# Nanobody design against a Campylobacterales Hsp70 family protein

Target, an Hsp70 family protein from Campylobacterales (possibly one domain): GLSDSEIEKMVKDAELHKEEDARKKEVIEARNQADSLAHQTQKSLDEHKTNLNENDANEIQNAINALKECVKNDNATKVELEDKTKLLAQAAQKLGEAMANKNNAEQPKKKDDDVIDAEVE

Starting nanobody, numbered sequentially like the target: QVQLVEYGGGSVQAGGYLRLSCVASGSISEFLSVGWYRQAPGKERELVASIFFFGLTLYADSVKGRFTISRDNAKNTVYLQMNSLKPEDTAVYYCAALDFGRGGKFYWGQGTQVTVSS

Here is the predicted structure of the unmutated complex.
């Protein structure tokens, strides 16, 4: 039979294994989120590149590429993946705002339901 | 055409709470993000919170810890739970959806008034 100290070691080893699996799962989840944002932003950029000035399109593309390279790095931590994912998310949100605000530059306050669209071109 | 309709605005005393809802005419899972902006009298419209299709959230520093954005994809609804409200939170709150895949559009709702009295 097993001694009390042998049982205690087996319990501690099982808890460490469970913790390791949880950390691996968190990295996988962060990697999946990063892939999803990069994919959807790339798809959106490809569909609307001709509607963006070249500098804005390049900046978004560079952020996408940087995140994809982070995803390919087997040593990337959860924090690194999440930080770069958040940076791309912030860039995408601000770009959308800039497009909407340019459409609304002549009408800073809505008078209709239709949209705050100023000029896109 | 996507339509966004805001619900839940109203008047409340400082320290109170409100929950805003934004109902979309189409699937919210197809947007890159859906979120809330606000505009106080004499000020520019500012981002309050947004939620991306995979669950990542962004918050303005002024509301972190007090406001929570969430979504229910089955109901095509995004919520903003606003706790510990301050007079500075008084504004018209607009739901907005970012959709690079649908002609590169940023859609706005009509807005709902939130008034916080001291």
């Amino acid at each position: 039979g097993l001694s009390d100290s042998e049982i205690e070691k087996m319990v501690k080893d099982a808890e460490l294994h469970k913790e390791e699996d949880a950390r691996k799962k968190e990295v996988i989840e962060a990697r999946n989120q990063a892939d999803s944002l990069a994919h959807q932003t790339q798809k959106s950029l490809d569909e609307h590149k001709t509607n963006l000035n070249e500098n804005d399109a390049n900046e978004i593309q560079n952020a996408i590429n940087a995140l994809k390279e982070c995803v390919k790095n087997d040593n990337a931590t959860k924090v690194e993946l999440e930080d770069k994912t958040k940076l791309l998310a912030q860039a995408a949100q601000k770009l959308g705002e800039a497009m909407a605000n340019k459409n609304n530059a002549e009408q800073p306050k809505k008078k209709d339901d239709d949209v705050i669209d100023a000029e896109v071109e | 055409q996507v339509q966004l309709v805001e619900y839940g605005g109203g008047s409340v005393q400082a320290g109170g709470y409100l929950r805003l809802s934004c109902v979309a005419s189409g699937s919210i899972s197809e947007f890159l993000s859906v979120g809330w902006y606000r505009q106080a009298p004499g000020k520019e419209r500012e981002l309050v919170a947004s939620i991306f299709f995979f669950g990542l959230t962004l918050y303005a520093d002024s509301v972190k810890g007090r406001f929570t954005i969430s979504r229910d994809n089955a109901k095509n609804t995004v919520y903003l739970q606003m706790n510990s409200l301050k007079p500075e939170d008084t504004a018209v709150y607009y739901c907005a959806a970012l959709d690079f895949g649908r002609g590169g559009k940023f859609y706005w709702g009509q807005g709902t008034q939130v008034t916080v009295s001291s």

All structures and effects below come from computational prediction and may not match real binding.

## 1. L58F/G101S/F106L

Binder L58 in CDR2 rested against target K86 and Q90. In CDR3, G101 grazed target E47, and F106 covered G96, E97 and A100. The predicted effect was negative. The binder shifted, with F58 on target A89 and Q90, S101 grazing K43, and L106 keeping only A100. Lost packing may have outweighed a new backbone hydrogen bond from binder G103 to target H48.

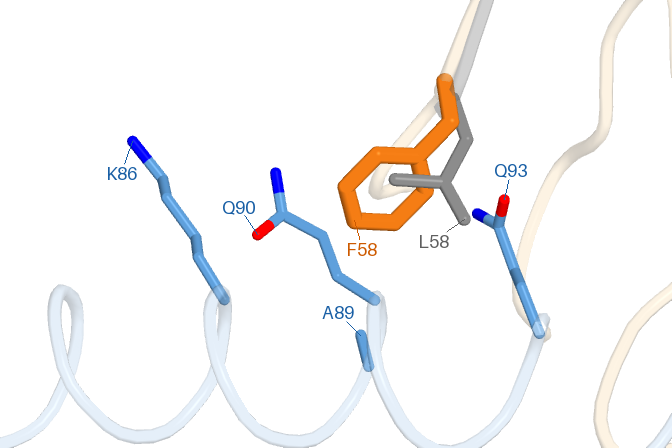
L58F near target K86, A89 and Q90, old binder overlaid on the new pose (old side chain gray, new orange, target blue). Each close-up shows one of several predicted models, with close polar atoms joined by dashes; the discussion ignores those that don't recur across predictions.

## 2. E30S/F106R

E30 in CDR1 had no lasting target contact, while F106 covered target G96, E97 and A100. These replacements had a strongly negative predicted effect. The binder could not be placed reliably, perhaps because charged arginine suited the small glycine and alanine patch poorly.

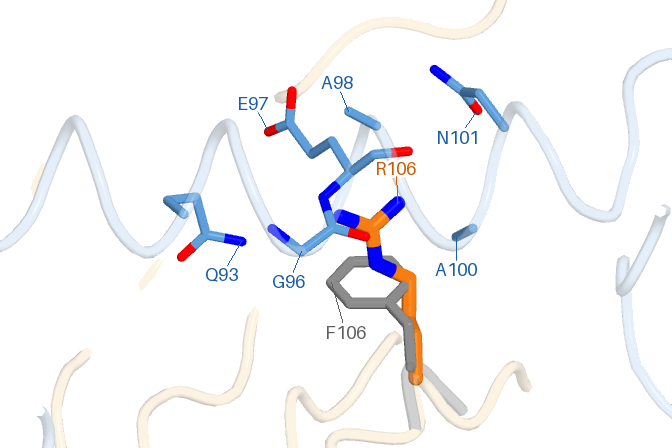
F106R near target G96, E97 and A100, overlaid on the parent's pose.

## 3. G101Y/G103Y

These CDR3 glycines only brushed target E47 and H48, respectively. The prediction was negative. In a shifted pose, Y101 met target Q40 and K43, and Y103 met H48. Added contact did not help, possibly because the loop lost useful flexibility.

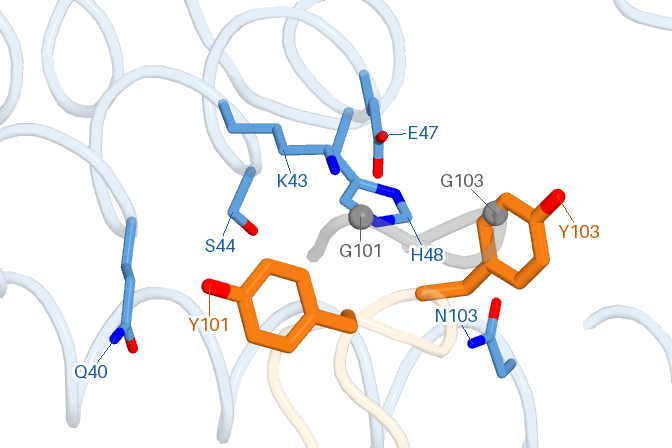
G101Y/G103Y with target Q40, K43 and H48.

## 4. F53T/F100Q

F53 in CDR2 lay against target S36 and Q40, and F100 in CDR3 against S44, A92 and L95. Together the replacements had a negative predicted effect. T53 made no stable contact, Q100 moved to target Q40, and framework Y37 lost its hydrogen bond to target E97. New contacts elsewhere apparently could not make up for two lost rings.

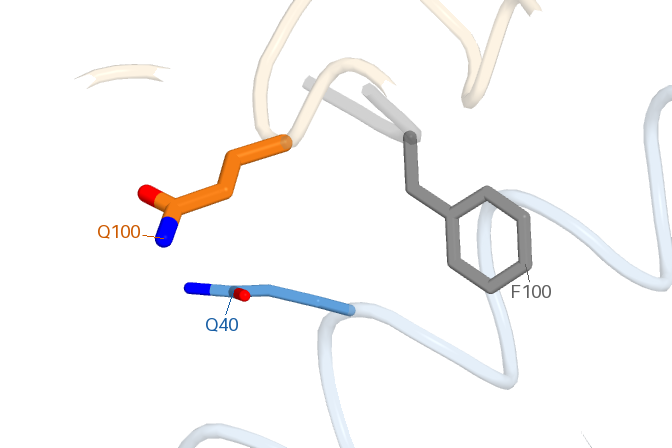
F100Q beside target Q40, old binder overlaid on the new pose.

## 5. S33I/F100H

S33 in CDR1 hydrogen-bonded to target Q93, and F100 contacted target S44, A92 and L95. The predicted effect was sharply negative, with no dependable pose. Isoleucine lacks serine's hydroxyl and histidine is more polar than phenylalanine, so either could have been responsible.

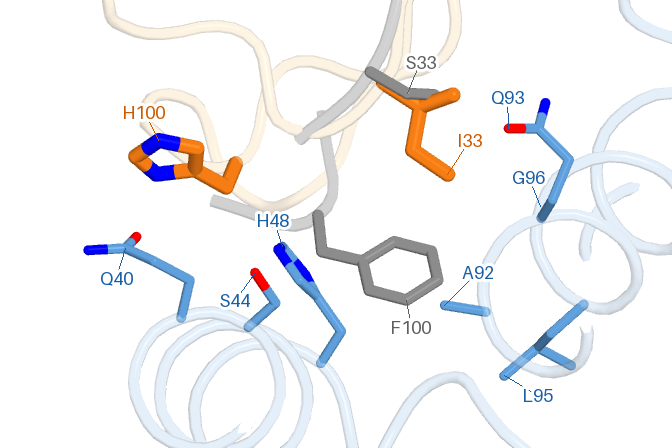
S33I/F100H near target Q93, A92 and L95, overlaid on the parent's pose.

## 6. F52G/L56Y/F100Y

In CDR2, F52 covered target L37 and A89, and L56 touched T85 and K86. Binder F100 sat against target S44, A92 and L95. A large negative effect was predicted, and the binder's position was uncertain. Removing the F52 ring probably left a hydrophobic gap, though either tyrosine may also have fitted badly.

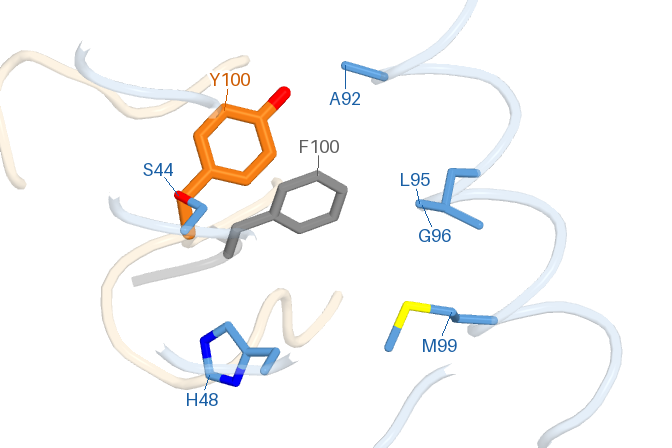
F100Y near target S44, A92 and L95, overlaid on the parent's pose.

## 7. F54L/L58F/F100Y

F54 in CDR2 contacted target Q33, L37 and T85. Binder L58 met target K86 and Q90, and F100 met S44, A92 and L95. The predicted effect was strongly negative, leaving no trustworthy pose. Each replacement had been chemically conservative, which suggested that shape mattered as well as hydrophobicity.

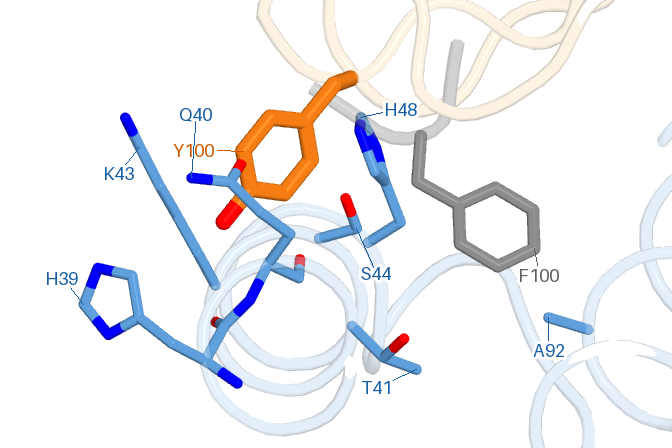
F100Y near target Q40, S44 and A92, overlaid on the parent's pose.

## 8. F54Y/F106W

Binder F54 lay on target Q33, L37 and T85, and binder F106 on target G96, E97 and A100. The pair was heavily negative in the prediction. No reliable complex emerged, perhaps because one or both larger rings crowded the target helices.

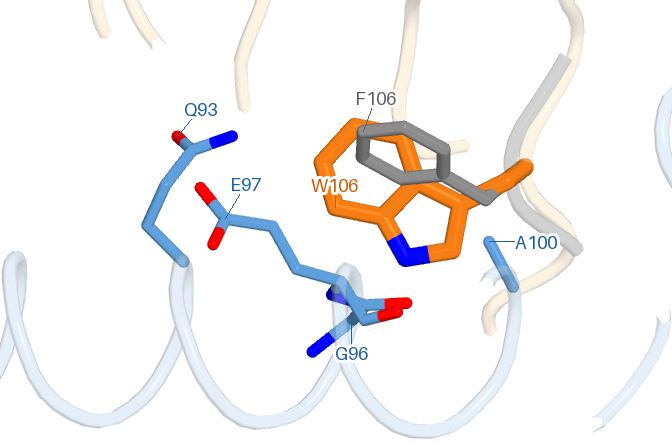
F106W near target G96, E97 and A100, overlaid on the parent's pose.

## 9. F53Y/G103S

Binder F53 rested on target S36 and Q40, while G103 skimmed H48. The predicted effect was essentially neutral, and the parent sequence stayed. In a shifted pose, Y53 hydrogen-bonded to target S36 and Q40, and S103 had no stable contact. The new bonds may only have repaid the cost of taking polar groups out of water.

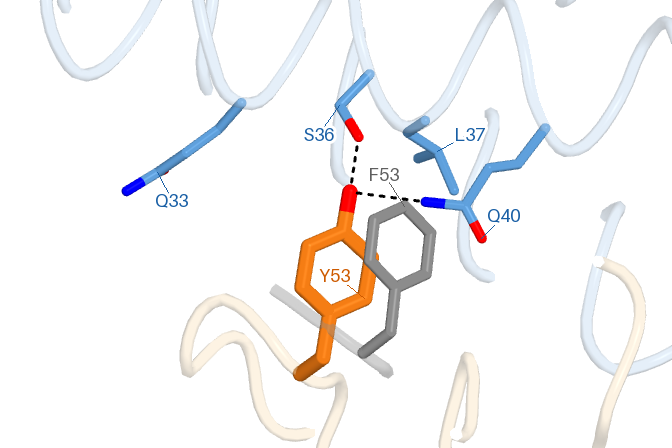
F53Y with target S36 and Q40.

## 10. G101R/F106L

Binder G101 grazed target E47, and F106 covered G96, E97 and A100. The predicted effect was positive, and this design became the parent sequence. R101 made no lasting contact, while L106 kept the same target partners. Binder L98 gained contact with target Q93, and the G103 backbone hydrogen-bonded to H48. CDR3 may have settled more favorably, but F106L had also appeared in design 1, so its effect probably depended on the accompanying replacements.

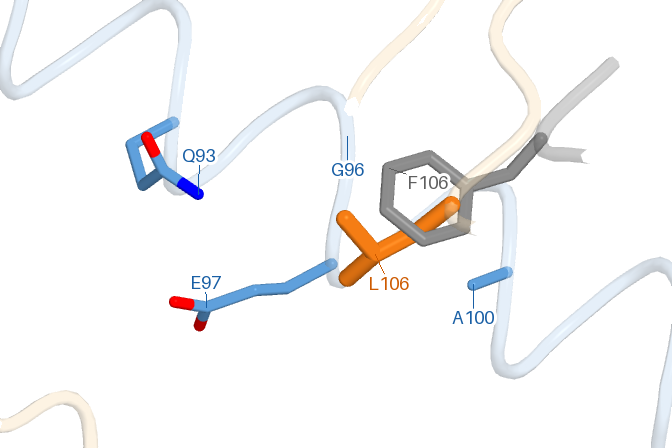
F106L with target G96, E97 and A100.

## 11. L58A/G103N

In the new parent sequence, L58 spanned target K86, A89 and Q90, and the G103 backbone bonded to H48. The predicted effect was very negative, with no credible pose. Alanine may have been too short to fill the site, or asparagine may have disturbed the loop.

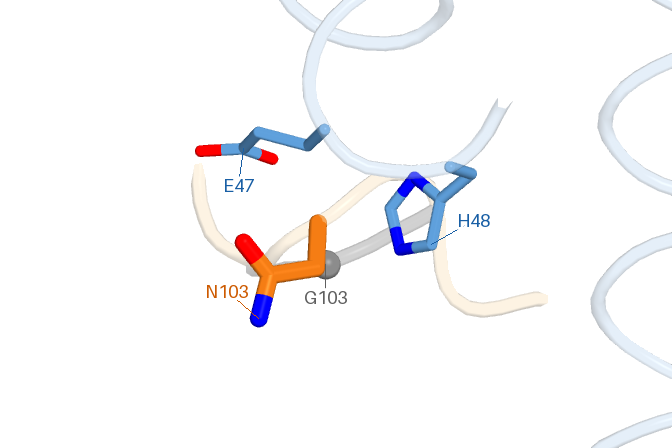
G103N near target E47 and H48, overlaid on the parent's pose.

## 12. F54N/L56P/G104V

Binder F54 contacted target Q33, L37 and T85, and L56 touched T85 and K86. G104 in CDR3 only skimmed target S44, H48, G96 and M99. A positive effect was predicted, and all three replacements entered the parent sequence.

V104 packed against target L52, L95 and M99, a hydrophobic patch well suited to valine. N54 formed backbone-involving hydrogen bonds with target Q33, and P56 kept T85. Binder F53 picked up target L37, while F100 lost L95. Filling the patch plausibly helped, though no replacement was tested alone.

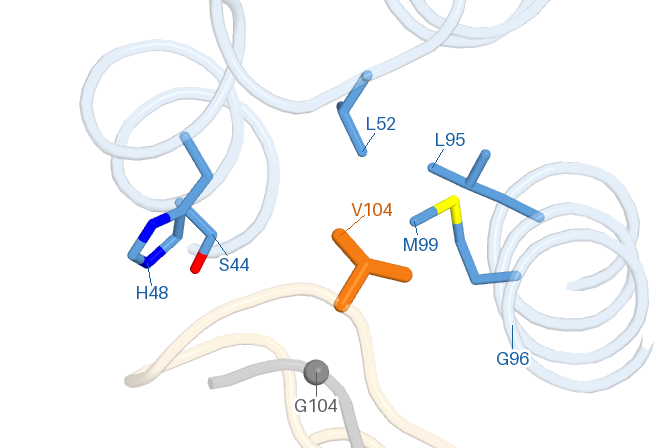
G104V with target L52, L95 and M99.

## 13. N54Q/Y107G

Binder N54 hydrogen-bonded with target Q33, whereas Y107 in CDR3 had no regular target contact. The predicted effect was strongly negative. The pose moved, Q54 lay on target S36 without the Q33 bonds, and binder F100 lost its backbone hydrogen bond to target S44. Glutamine may have been too long, or G107, also out of contact, may have loosened the loop.

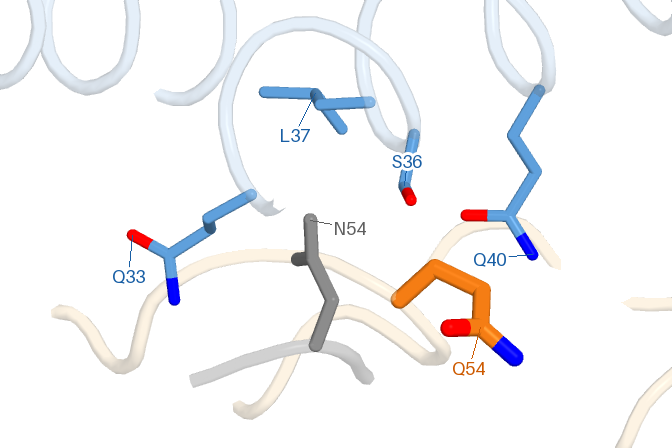
N54Q with target Q33 and S36.

## 14. P56L/L58R/L98M

Binder P56 touched target T85, L58 spanned K86, A89 and Q90, and L98 in CDR3 met A92 and Q93. The prediction showed a large negative effect and no secure placement. Repulsion between R58 and target K86 was one possible cause.

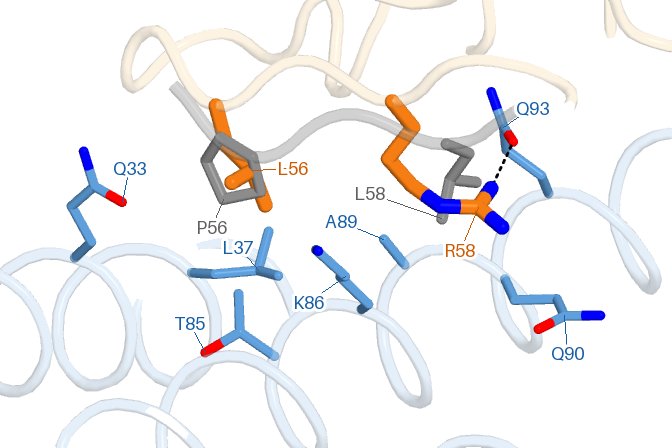
P56L/L58R near target T85, K86 and Q90, overlaid on the parent's pose.

## 15. L98R/L106M

Binder L98 lay against target A92 and Q93, and L106 against G96 and E97. These replacements were steeply negative in their predicted effect. No pose could be trusted, perhaps because arginine put a charge where leucine had packed closely.

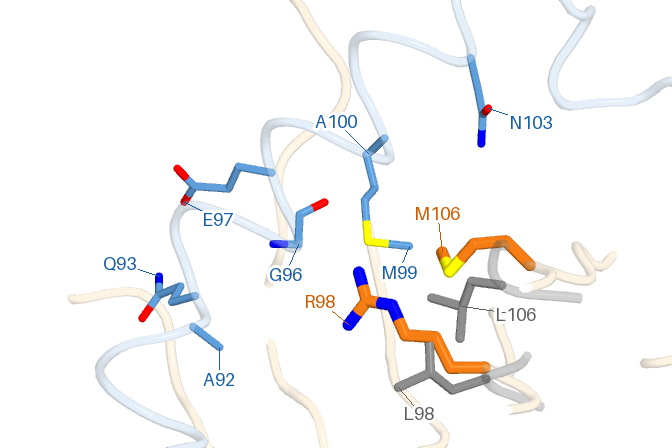
L98R/L106M near target A92, Q93, G96 and E97, overlaid on the parent's pose.

## 16. F52L/L58M

Binder F52 covered target L37 and A89, and L58 spanned K86, A89 and Q90. The predicted effect was strongly negative. The binder shifted, its L52 traded target L37 for T85, and M58 lost A89. Framework Y37 and L47 also lost their hydrogen bond and packing, respectively, with target Q93. Altered CDR2 packing had probably disturbed this polar anchor.

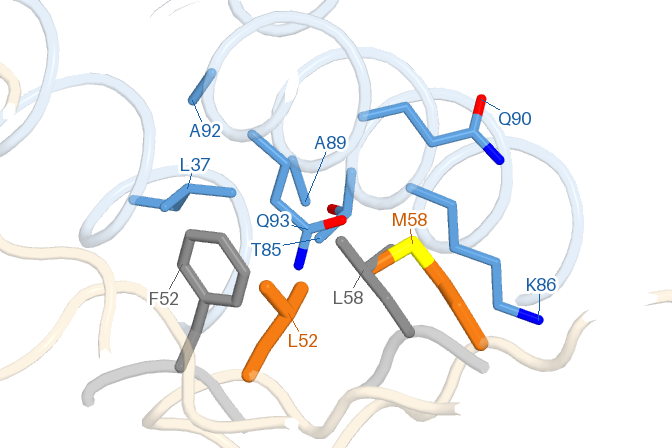
F52L/L58M with target L37, T85, A89 and Q90.

## What the predictions favored

Design 12 was best overall, carrying F54N/L56P/G101R/G104V/F106L. Its interface was modelled confidently, and the predicted effect relative to the start was strongly positive.

Final sequence: QVQLVEYGGGSVQAGGYLRLSCVASGSISEFLSVGWYRQAPGKERELVASIFFNGPTLYADSVKGRFTISRDNAKNTVYLQMNSLKPEDTAVYYCAALDFRRGVKLYWGQGTQVTVSS

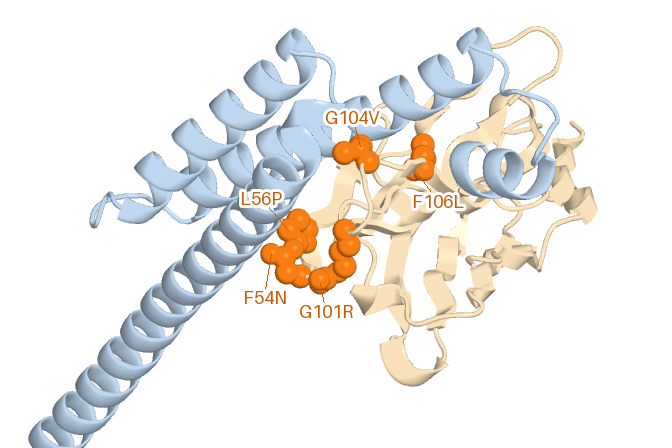
The final complex, target pale blue and binder pale orange, with changed side chains as orange spheres.

The predictions favored a polar anchor surrounded by closely fitted hydrophobic side chains. Binder S33, Y37 and S50 hydrogen-bonded to target Q93, and Y37 also to E97. In CDR2, the favored arrangement put F52 over target L37 and A89, an aromatic residue at 53 by S36 and Q40, a short amide at 54 by Q33, and L58 across K86, A89 and Q90. In CDR3, it put leucines at 98 and 106 along target A92 to E97, F100 against S44, I60 and A92, and valine at 104 on L52, L95 and M99. A glycine at binder position 103 bonded through its backbone to target H48.

Every design that replaced binder F52, L58, L98 or F100 was predicted to be worse, as were those with arginine or tryptophan at 106. These replacements always came with others, so their individual costs remained uncertain. The predictions favored avoiding them, along with anything that disturbed the hydrogen bonds to target Q93.